# Side-chain changes in an antibody Fv modelled against an *Alicyclobacillus* PepSY protein

## The starting design

The starting design was an antibody Fv of 225 residues, set against a PepSY domain-containing protein from *Alicyclobacillus*. Every structure and outcome described here was computed, and none rests on a binding measurement.

Target: MNSSVQVSREALRAAFLASREAYTKKLQKYAKCSPSEAKKVIESAHPNMKIDNLELRNIRTNLVYMATAENDDNRFLVVIDAGNAKVLLDRPLPTHHERVFAGG

Starting design: VH: DVQLQESGPGLVKPSQSLSLTCTVTGYSITSTTYWNWIRQFPGNELEWMGYIFSSGSTLYNPSLKSRISITRDTSKNQFFLQLNPVTTEDTATYYCARRDPSLEEDDYWGQGTLVTVSA VL: DIKMTQSPSLMSASPGEKVTMTCSASSSISYVYWYQQKPRSSPKPWIYLTSSLASGVPARFSGSGSGTSYSLTISSMEAEDAATYYCQQYSGSSYTFGAGTKLEIK

In silico complex, binder last:
Amino acid sequence: MNSSVQVSREALRAAFLASREAYTKKLQKYAKCSPSEAKKVIESAHPNMKIDNLELRNIRTNLVYMATAENDDNRFLVVIDAGNAKVLLDRPLPTHHERVFAGG
Amino acid sequence: DVQLQESGPGLVKPSQSLSLTCTVTGYSITSTTYWNWIRQFPGNELEWMGYIFSSGSTLYNPSLKSRISITRDTSKNQFFLQLNPVTTEDTATYYCARRDPSLEEDDYWGQGTLVTVSA
Amino acid sequence: DIKMTQSPSLMSASPGEKVTMTCSASSSISYVYWYQQKPRSSPKPWIYLTSSLASGVPARFSGSGSGTSYSLTISSMEAEDAATYYCQQYSGSSYTFGAGTKLEIK
Repeated sequence: MNSSVQVSREALRAAFLASREAYTKKLQKYAKCSPSEAKKVIESAHPNMKIDNLELRNIRTNLVYMATAENDDNRFLVVIDAGNAKVLLDRPLPTHHERVFAGG
Repeated sequence: DVQLQESGPGLVKPSQSLSLTCTVTGYSITSTTYWNWIRQFPGNELEWMGYIFSSGSTLYNPSLKSRISITRDTSKNQFFLQLNPVTTEDTATYYCARRDPSLEEDDYWGQGTLVTVSA
Repeated sequence: DIKMTQSPSLMSASPGEKVTMTCSASSSISYVYWYQQKPRSSPKPWIYLTSSLASGVPARFSGSGSGTSYSLTISSMEAEDAATYYCQQYSGSSYTFGAGTKLEIK
């Protein structure tokens, strides 16, 4: 069965990603702290580590920034309250190295 | 004002367990901060031992990982250090300290408690 | 683990002199912390994140540095500044202190 409109998998993925980006941009207006403020708090919590994947998320009505902080030896999931910049969660994770060897 | 007060036995025998309490007043230990244990040896070298984060997750100094436990009792607004077993090399002044990564408030350290490990 | 080496281990300064002490990291880092400790007292937070003064720290204090080299500077020594100063870094579970610089008043 063919519809009157056919959309490639590439086009569907692009539309989905653009919709997610637009939704995230709208969420930003409700955040009382900026991404740069959240990053500074994560840097203060884990000052000498690489911060990756900083993303504003809405989780069960809780607006938060999520990121990882990592180096060769340690990795952490860090969650920041987008309203007051407090650290809500700081959880040790297996490093990429540990995950590879644990799997093998 | 926030205050941290260490308490526990000042003398412990080798091979036994060291247990200390940090009593926190003026601030809830469930507020979003890091609750640390640090010790200072005779000769003044400082060593971070570990923390418990306000959600209950812990991080330990790898050199102590097999011997250390940090726990809390939120109803008493206290957190605890257990080090087991101890040797005379664990003789030190033990401090508890709060670290606020938002830097809205300064860190606070307790006054310290001396623990001597001796036969 | 990142070793922090402080220099000098002991120094003296007259009132009004500029004081500079250093803290070297065994590998490149972005931030260090400084503590002041006087006899029979706990260490006091003094400088956060390399250069941010803790509350109540006199403006004559400053911190600077990057990479492996960091310093604490007192623009004009006062008698109350006599103390031992410790630097610290933390990265993951690596929380390490320097051995301290004891600063005496002449």

Numbering is sequential along each chain and follows no antibody scheme. Binder residues carry the prefix VH or VL, and those without a prefix belong to the target.

The heavy chain lay along the target's strand from Leu88 to Asp90 and the loop before it, with CDR-H3 against the helix end at Ser44 and Ala45. The light chain gathered around the adjoining loop at Pro47 and Asn48 and reached across to Asn71 and Asn74. Each design was made from, and compared with, the best one so far, termed the baseline.

## VH T32G

VH Thr32, in CDR-H1, packed against Lys86 and Val87. After the change to glycine, the binder was predicted to hold the target more tightly, and this design became the baseline. VH Gly32 only grazed Val87, so added contact cannot explain the gain. Glycine may have relieved crowding or let the loop settle more easily.

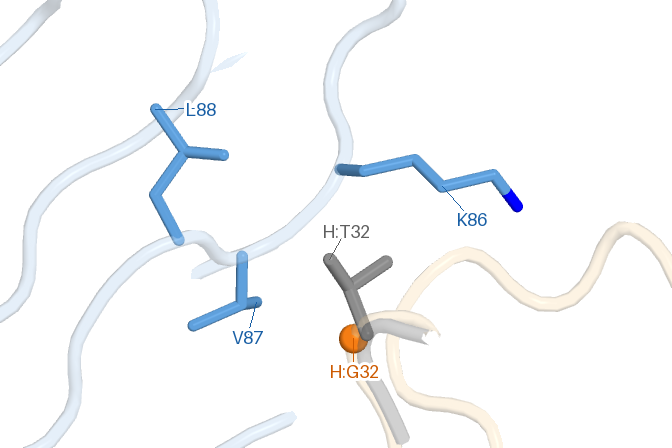
VH T32G beside Lys86, Val87 and Leu88, with the old side chain in gray, the new in orange and target residues in blue. Here and below, any dashes link polar atoms that lie close in one sampled model; the text counts only contacts that most of the models share.

## VL Y31L/S91V

VL Tyr31 rested on Pro47 and hydrogen-bonded through its backbone to Asn48, while VL Ser91 bonded to Asn71 and the Asn48 backbone. With both replaced, predicted binding ended up far worse. The leucine kept the tyrosine's contacts, but the valine, lacking a hydroxyl, merely packed on Asn48. The neighbouring VL Ser93 also lost a hydrogen bond to Asn74, suggesting a disturbed CDR-L3, although either change could have contributed.

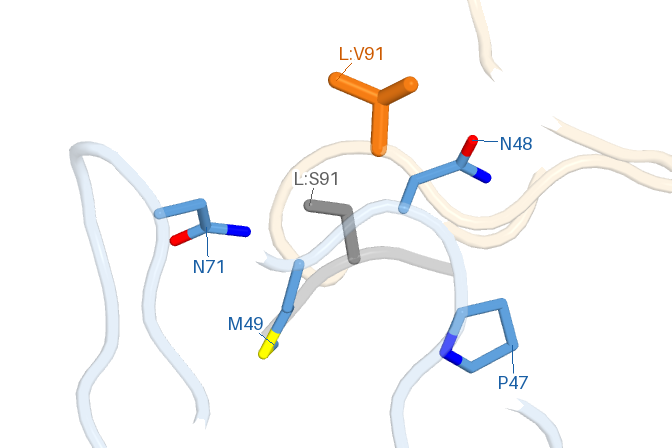
VL S91V with Pro47, Asn48, Met49 and Asn71.

## VH S55T, VL S93G

VH Ser55 brushed the strand from Leu88 to Asp90, and VL Ser93 bonded to Asn74 through both backbone and side chain. Once these changes were made, the modelled grip was looser than the baseline's. The threonine remained peripheral, whereas the glycine made neither bond to Asn74, which seems the likelier cause.

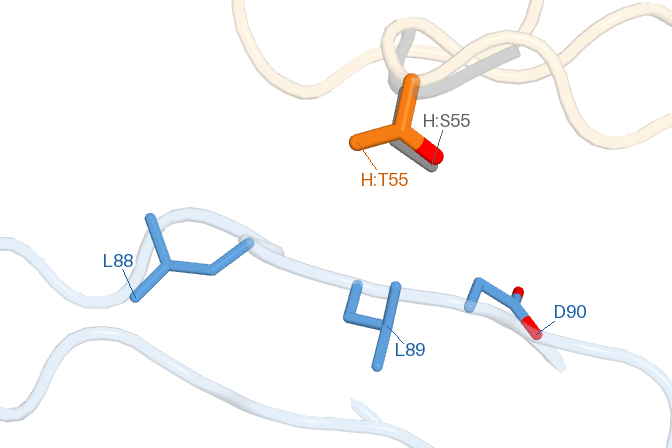
VH S55T beside Leu88, Leu89 and Asp90.

## VH Y34G, VL Y31F

VH Tyr34 packed on Ala45 and Asp90 and hydrogen-bonded to the latter, while VL Tyr31 lay against Pro47 and Asn48. The calculation placed this pair far below the baseline, with no reliable pose from which to read contacts. Phenylalanine removes only a hydroxyl, but glycine deletes a ring spanning the target's helix and strand, so the VH change was the more probable cause.

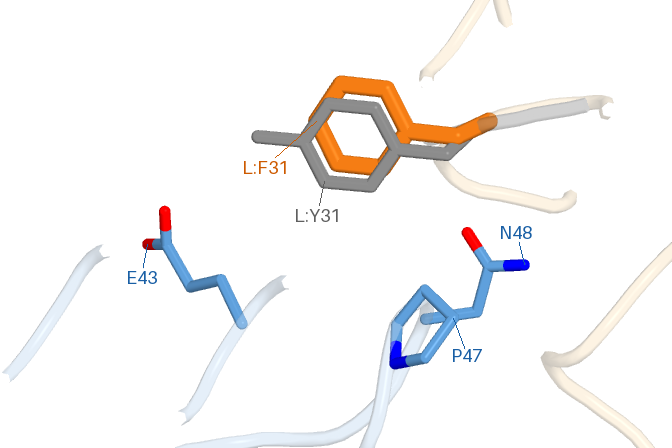
VL Y31F laid onto the earlier pose, with Glu43, Pro47 and Asn48.

## VH G32V/S57F

VH Gly32 was in slight contact with Val87, and VH Ser57, in CDR-H2, bonded to the Asp90 backbone. Taken together, the changes appeared to disfavor binding in the model. The valine packed on Val87 and the phenylalanine on Leu89, Arg91 and Pro92, but the serine's bond disappeared, as did one from the VH Pro101 backbone to Ser44. The extra bulk may have pushed the loops out of position.

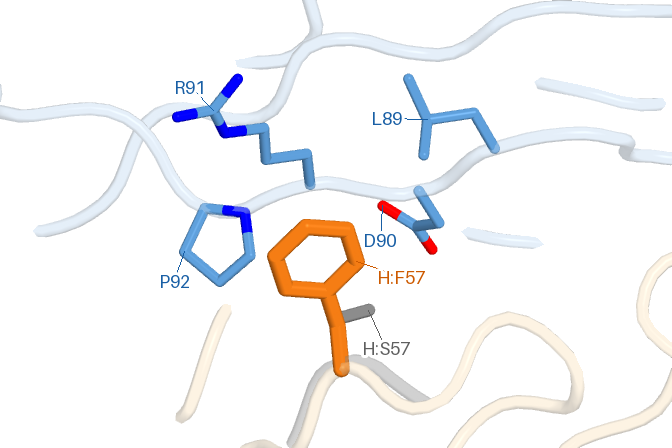
VH S57F with the strand from Leu89 to Pro92.

## VH S54F, VL I29L/Y90K

VH Ser54 had no steady contact, VL Ile29 packed on Asn48, and VL Tyr90 packed on Pro47 while its backbone bonded to Asn48. After these changes, the binder was expected to hold on more tightly, and all three were carried forward. Both VL replacements kept their predecessors' contacts. The phenylalanine reached Leu88, a suitable hydrophobic partner, and VH Asp100 formed a salt bridge with Lys86, although some contacts with Ala45 and Val87 lapsed. No single change could be credited from this design.

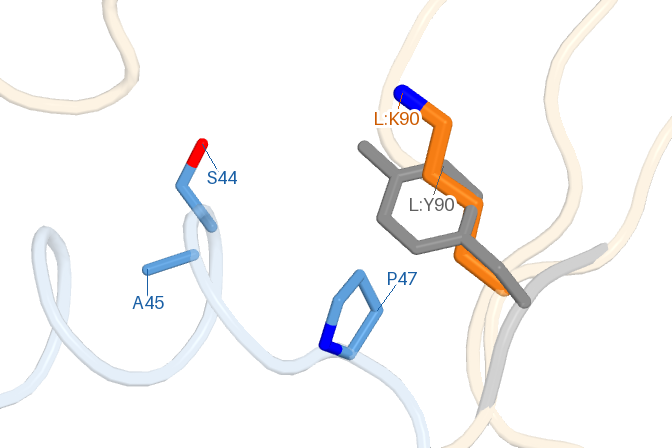
VL Y90K beside Ser44, Ala45 and Pro47.

## VH D100P, VL S30R

VH Asp100, in CDR-H3, paired with Lys86, and the VL Ser30 backbone bonded to Asn48. This combination ended up binding far worse in the prediction, and its pose was uncertain. A second proline directly before VH Pro101 could have distorted CDR-H3, or the long arginine could have crowded the Asn48 loop.

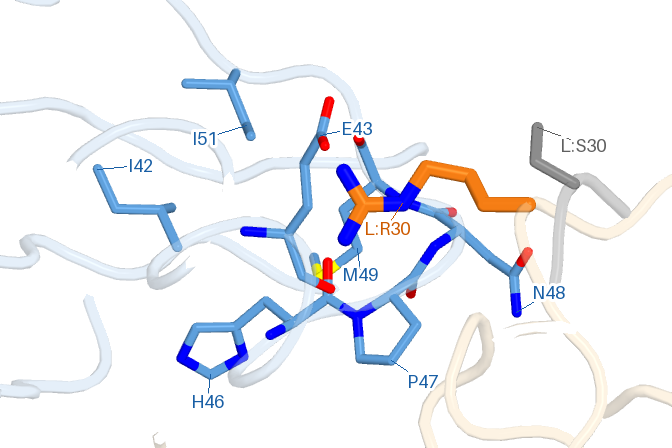
VL S30R laid onto the earlier pose, near Glu43, His46, Pro47, Asn48 and Met49.

## VH I29D, VL S52N

Neither VH Ile29, in CDR-H1, nor VL Ser52, in CDR-L2, touched the target steadily. Once both were changed, the predicted grip tightened, and the pair entered the baseline. The asparagine made no steady contact either, but the aspartate lay just within reach of Lys86, where a negative charge may have helped. VH Tyr34 regained Ala45 and VH Ser102 packed on Ala85. VH Phe54 eased away from Leu88 and VL Ser91 lost its bond to Asn71, so neither contact appeared essential.

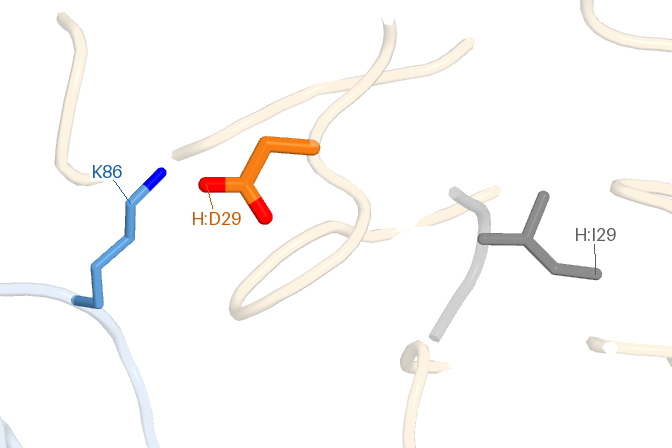
VH I29D near Lys86, with the old binder laid onto the new pose.

## VH Y34S, VL L29N/S91T

VH Tyr34 bridged Ala45 and Asp90, VL Leu29 packed on Asn48, and VL Ser91 lightly touched Pro47, Asn48 and Asn71. The computed ranking put this design far below the baseline. The pose shifted, none of the new residues made steady contact, and VL Ser93 lost a bond to Asn74. Serine probably could not reach as far as the tyrosine had, though the VL changes may have shared the blame.

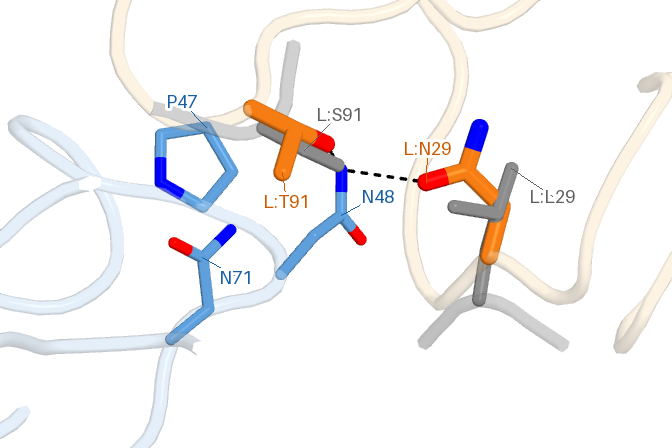
VL L29N/S91T with Pro47, Asn48 and Asn71.

## VH S57T, VL S91Y

VH Ser57 bonded to the Asp90 backbone, and VL Ser91 sat loosely beside Asn48 and Asn71. As a pair, the changes were predicted to disfavor binding strongly. The threonine traded the hydrogen bond for packing on Pro92, and the tyrosine pressed on both asparagines. VL Ser93 again lost a bond to Asn74, as might happen if the ring displaced CDR-L3.

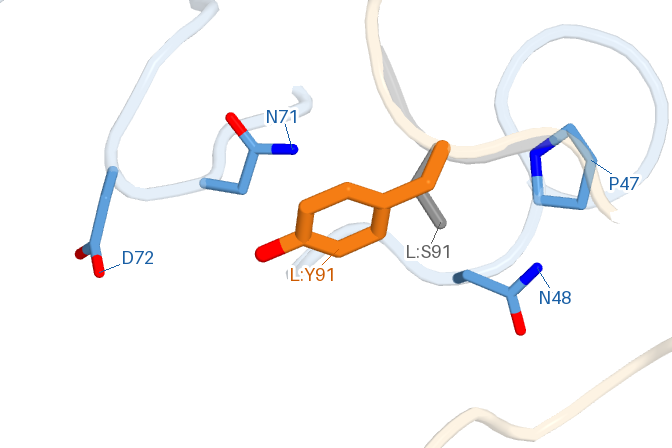
VL S91Y with Pro47, Asn48, Asn71 and Asp72.

## VH S57T, VL S30N/S91Y

The same pair was combined with a change at VL Ser30, whose backbone bonded to Asn48. After all three changes, the modelled hold was far looser than the baseline's. VL Asn30 preserved that bond, which needs no particular side chain. The threonine and tyrosine packed as before, the bond to Asn74 was again missing, and VH Arg99 lost one to Ser44. The added asparagine evidently offered no rescue.

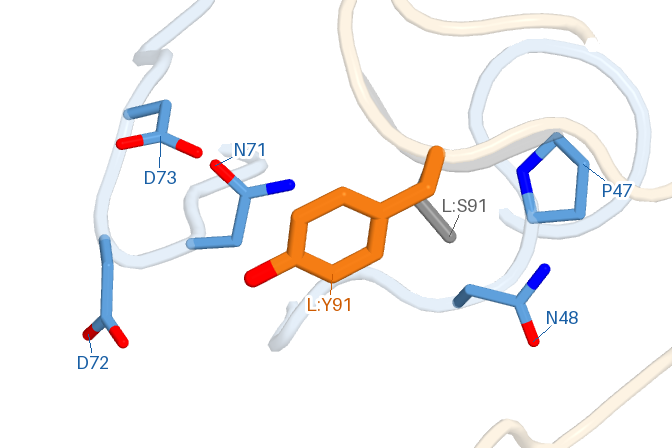
VL S91Y with Pro47, Asn48, Asn71, Asp72 and Asp73.

## VH D100N, VL S30N/S91Y

Here the two VL serines beside Asn48 were replaced along with VH Asp100, the partner of Lys86. The binder ended up with worse predicted binding. VH Asn100 made no steady contact, VH Ser31 bonded to Lys86 instead, and VH Ser102 left Ala85. VL Asn30 kept the backbone bond, while the tyrosine packed on Asn48, Met49 and Asn71. The bond to Asn74 survived, perhaps explaining why the penalty was smaller than in the previous design.

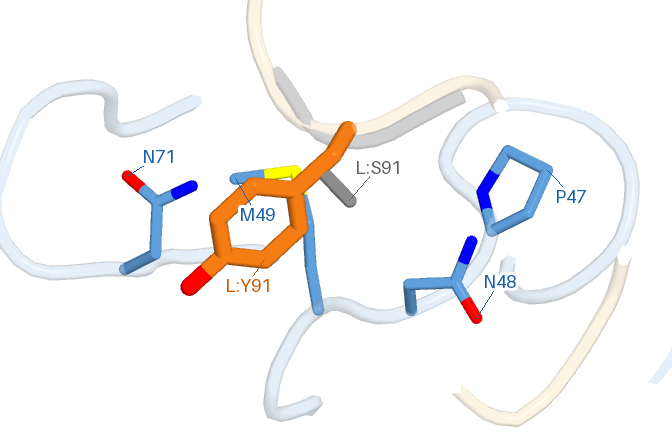
VL S91Y with Pro47, Asn48, Met49 and Asn71.

## VH G32D/F54Y/R99G

VH Gly32 and VH Phe54 lay at the fringe of Val87, the latter also near Leu88, while VH Arg99 bonded to the backbone and side chain of Ser44. Once these changes were made, the expected grip was far weaker, and the model found no dependable pose. Removing the arginine's anchor on the helix was a plausible cause, as was placing a charge beside hydrophobic Val87, but the effects could not be separated.

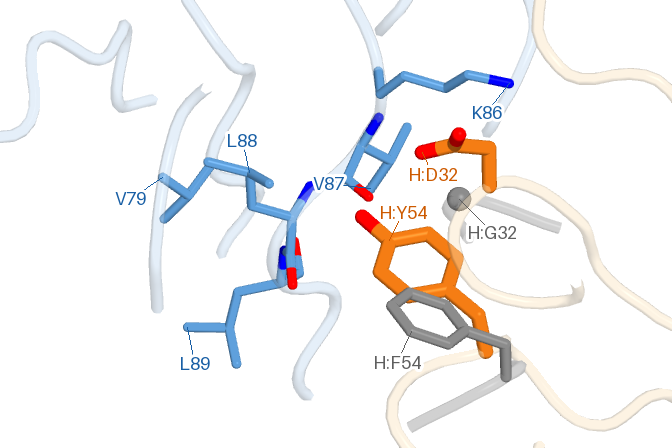
VH G32D/F54Y laid onto the earlier pose, with Val79 and Lys86 to Leu89.

## VH S31T/S57T

VH Ser31 skimmed Lys86, and VH Ser57 bonded to the Asp90 backbone. The calculation placed this design about level with the baseline, which was retained. The threonines packed on Lys86 and Pro92, respectively, and VH Arg99 exchanged a bond to Ser44 for one to the Ala45 backbone. VH S57T was therefore tolerable in this setting, pointing to VL S91Y as the main liability when the two were combined.

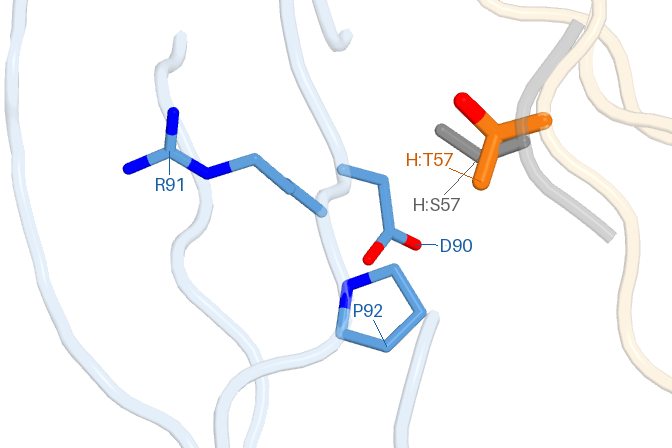
VH S57T with Asp90, Arg91 and Pro92.

## VH D100I

This change replaced VH Asp100, which formed the salt bridge with Lys86. Taken on its own, it appeared neutral for predicted binding and was not adopted. The isoleucine had no steady contact, but VH Ser31 bonded to Lys86 and CDR-H3 rearranged its contacts around Ser44 and Val87. The salt bridge thus seemed dispensable, and its loss alone was unlikely to explain the earlier result with proline.

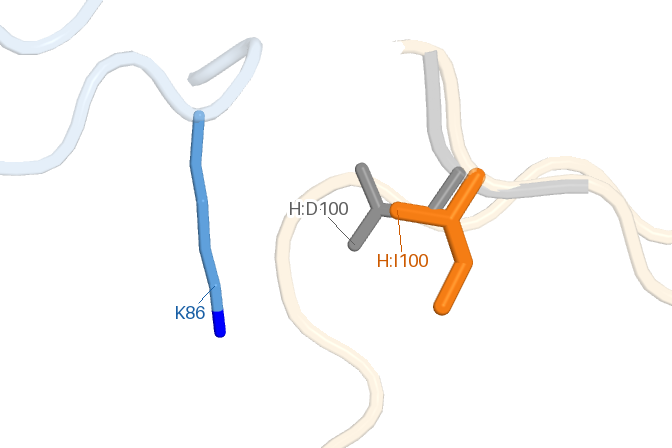
VH D100I near Lys86.

## VL K90Y

VL Lys90, in CDR-L3, packed on Pro47 and bonded through its backbone to Asn48. After reversion to the original tyrosine, the binder was predicted to hold on more loosely. The local contacts were unchanged and do not explain this, although VH Arg99 lost a bond to Ser44 and VH Ser102 left Ala85. This single change showed that the model preferred lysine here, possibly because a flexible side chain let CDR-H3 seat better.

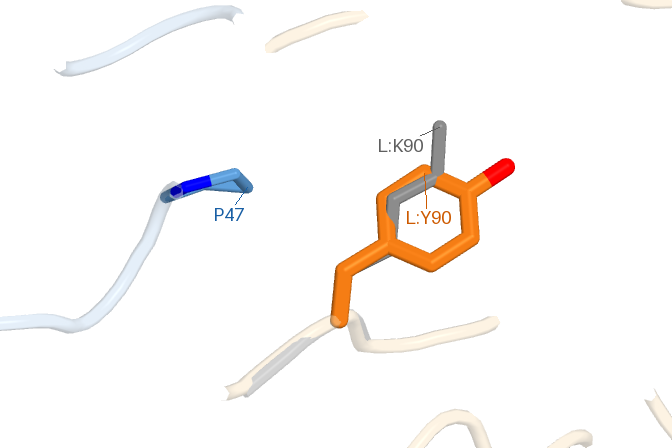
VL K90Y beside Pro47.

## VH D100N, VL S91Y

VH Asp100 paired with Lys86, and VL Ser91 made only glancing contacts around Asn48. With these two changed, computed binding ended up worse. The salt bridge gave way to a bond from VH Ser31, and the tyrosine packed on Asn48, Met49 and Asn71, just as when VL S30N was included. Since isoleucine had been tolerated at VH 100, the tyrosine was again the likelier problem.

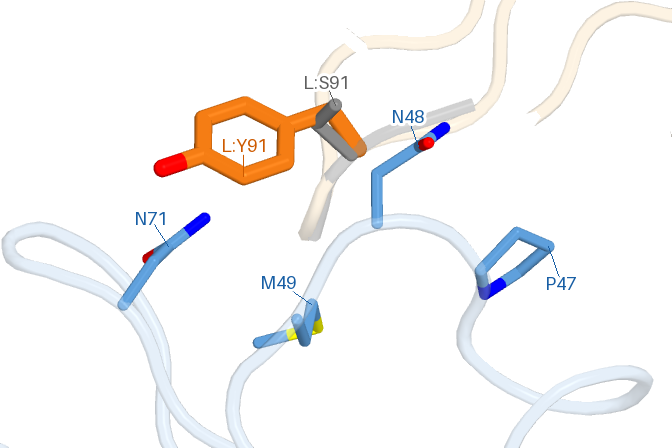
VL S91Y beside Pro47, Asn48, Met49 and Asn71.

## VH Y34L/F53T, VL S93G

VH Tyr34 engaged Ala45 and Asp90, VH Phe53 covered Val87 through Asp90, and VL Ser93 bonded to Asn74. Once all were replaced, the predicted grip was far looser, and no pose could be assigned with confidence. Losing two aromatic rings and a polar anchor together probably left too little to position the Fv.

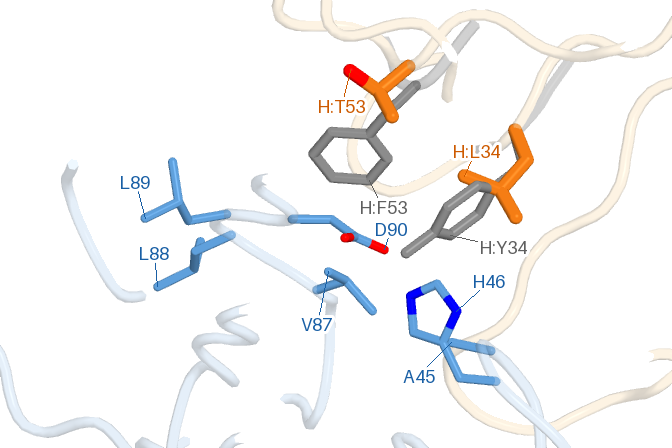
VH Y34L/F53T laid onto the earlier pose, with Ala45, His46 and Val87 to Asp90.

## The resulting design

The best design carried VH I29D/T32G/S54F and VL I29L/S52N/Y90K. Its predicted binding was far better than that of the starting design, and its interface was modelled with confidence.

Final design: VH: DVQLQESGPGLVKPSQSLSLTCTVTGYSDTSGTYWNWIRQFPGNELEWMGYIFFSGSTLYNPSLKSRISITRDTSKNQFFLQLNPVTTEDTATYYCARRDPSLEEDDYWGQGTLVTVSA VL: DIKMTQSPSLMSASPGEKVTMTCSASSSLSYVYWYQQKPRSSPKPWIYLTSNLASGVPARFSGSGSGTSYSLTISSMEAEDAATYYCQQKSGSSYTFGAGTKLEIK

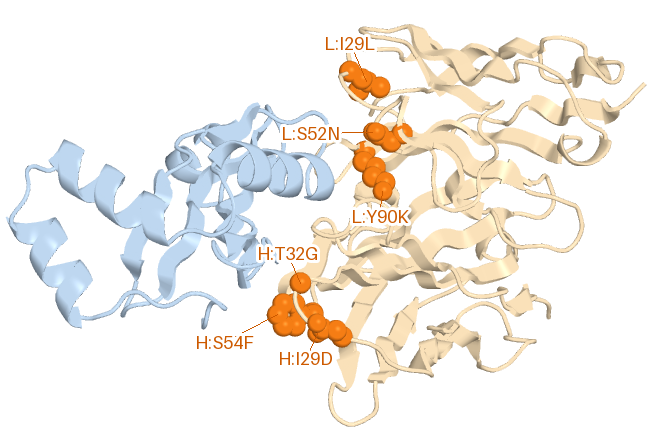
The final complex, with the target in pale blue, the binder in pale orange and the changed side chains as orange spheres.

## What the target asks of a binder

Against the target's strand and helix end, the predictions favored aromatic residues at VH 34 and VH 53, with the VH Tyr34 hydroxyl bonding to Asp90, and arginine at VH 99 for Ser44. Every design that replaced one of these fared far worse, though always with other changes present. Glycine was preferred to threonine at VH 32. An acidic residue near Lys86 may have helped, but the VH Asp100 salt bridge was optional, and VH 57 tolerated serine or threonine.

At the Pro47 and Asn48 loop, the favored arrangement combined backbone hydrogen bonds from VL 30, 31 and 90 with packing by VL Leu29, Tyr31, Tyr33 and Lys90. Lysine outperformed tyrosine at VL 90. The predictions also favored a small serine at VL 91 and a serine at VL 93 to bond with Asn74.

The changes to avoid, on this computed evidence, were larger side chains at VL 91, loss of the Asn74 bonds, and removal of the heavy-chain aromatic or arginine anchors. Added packing was a poor guide by itself, since several designs gained it and were still predicted to bind worse.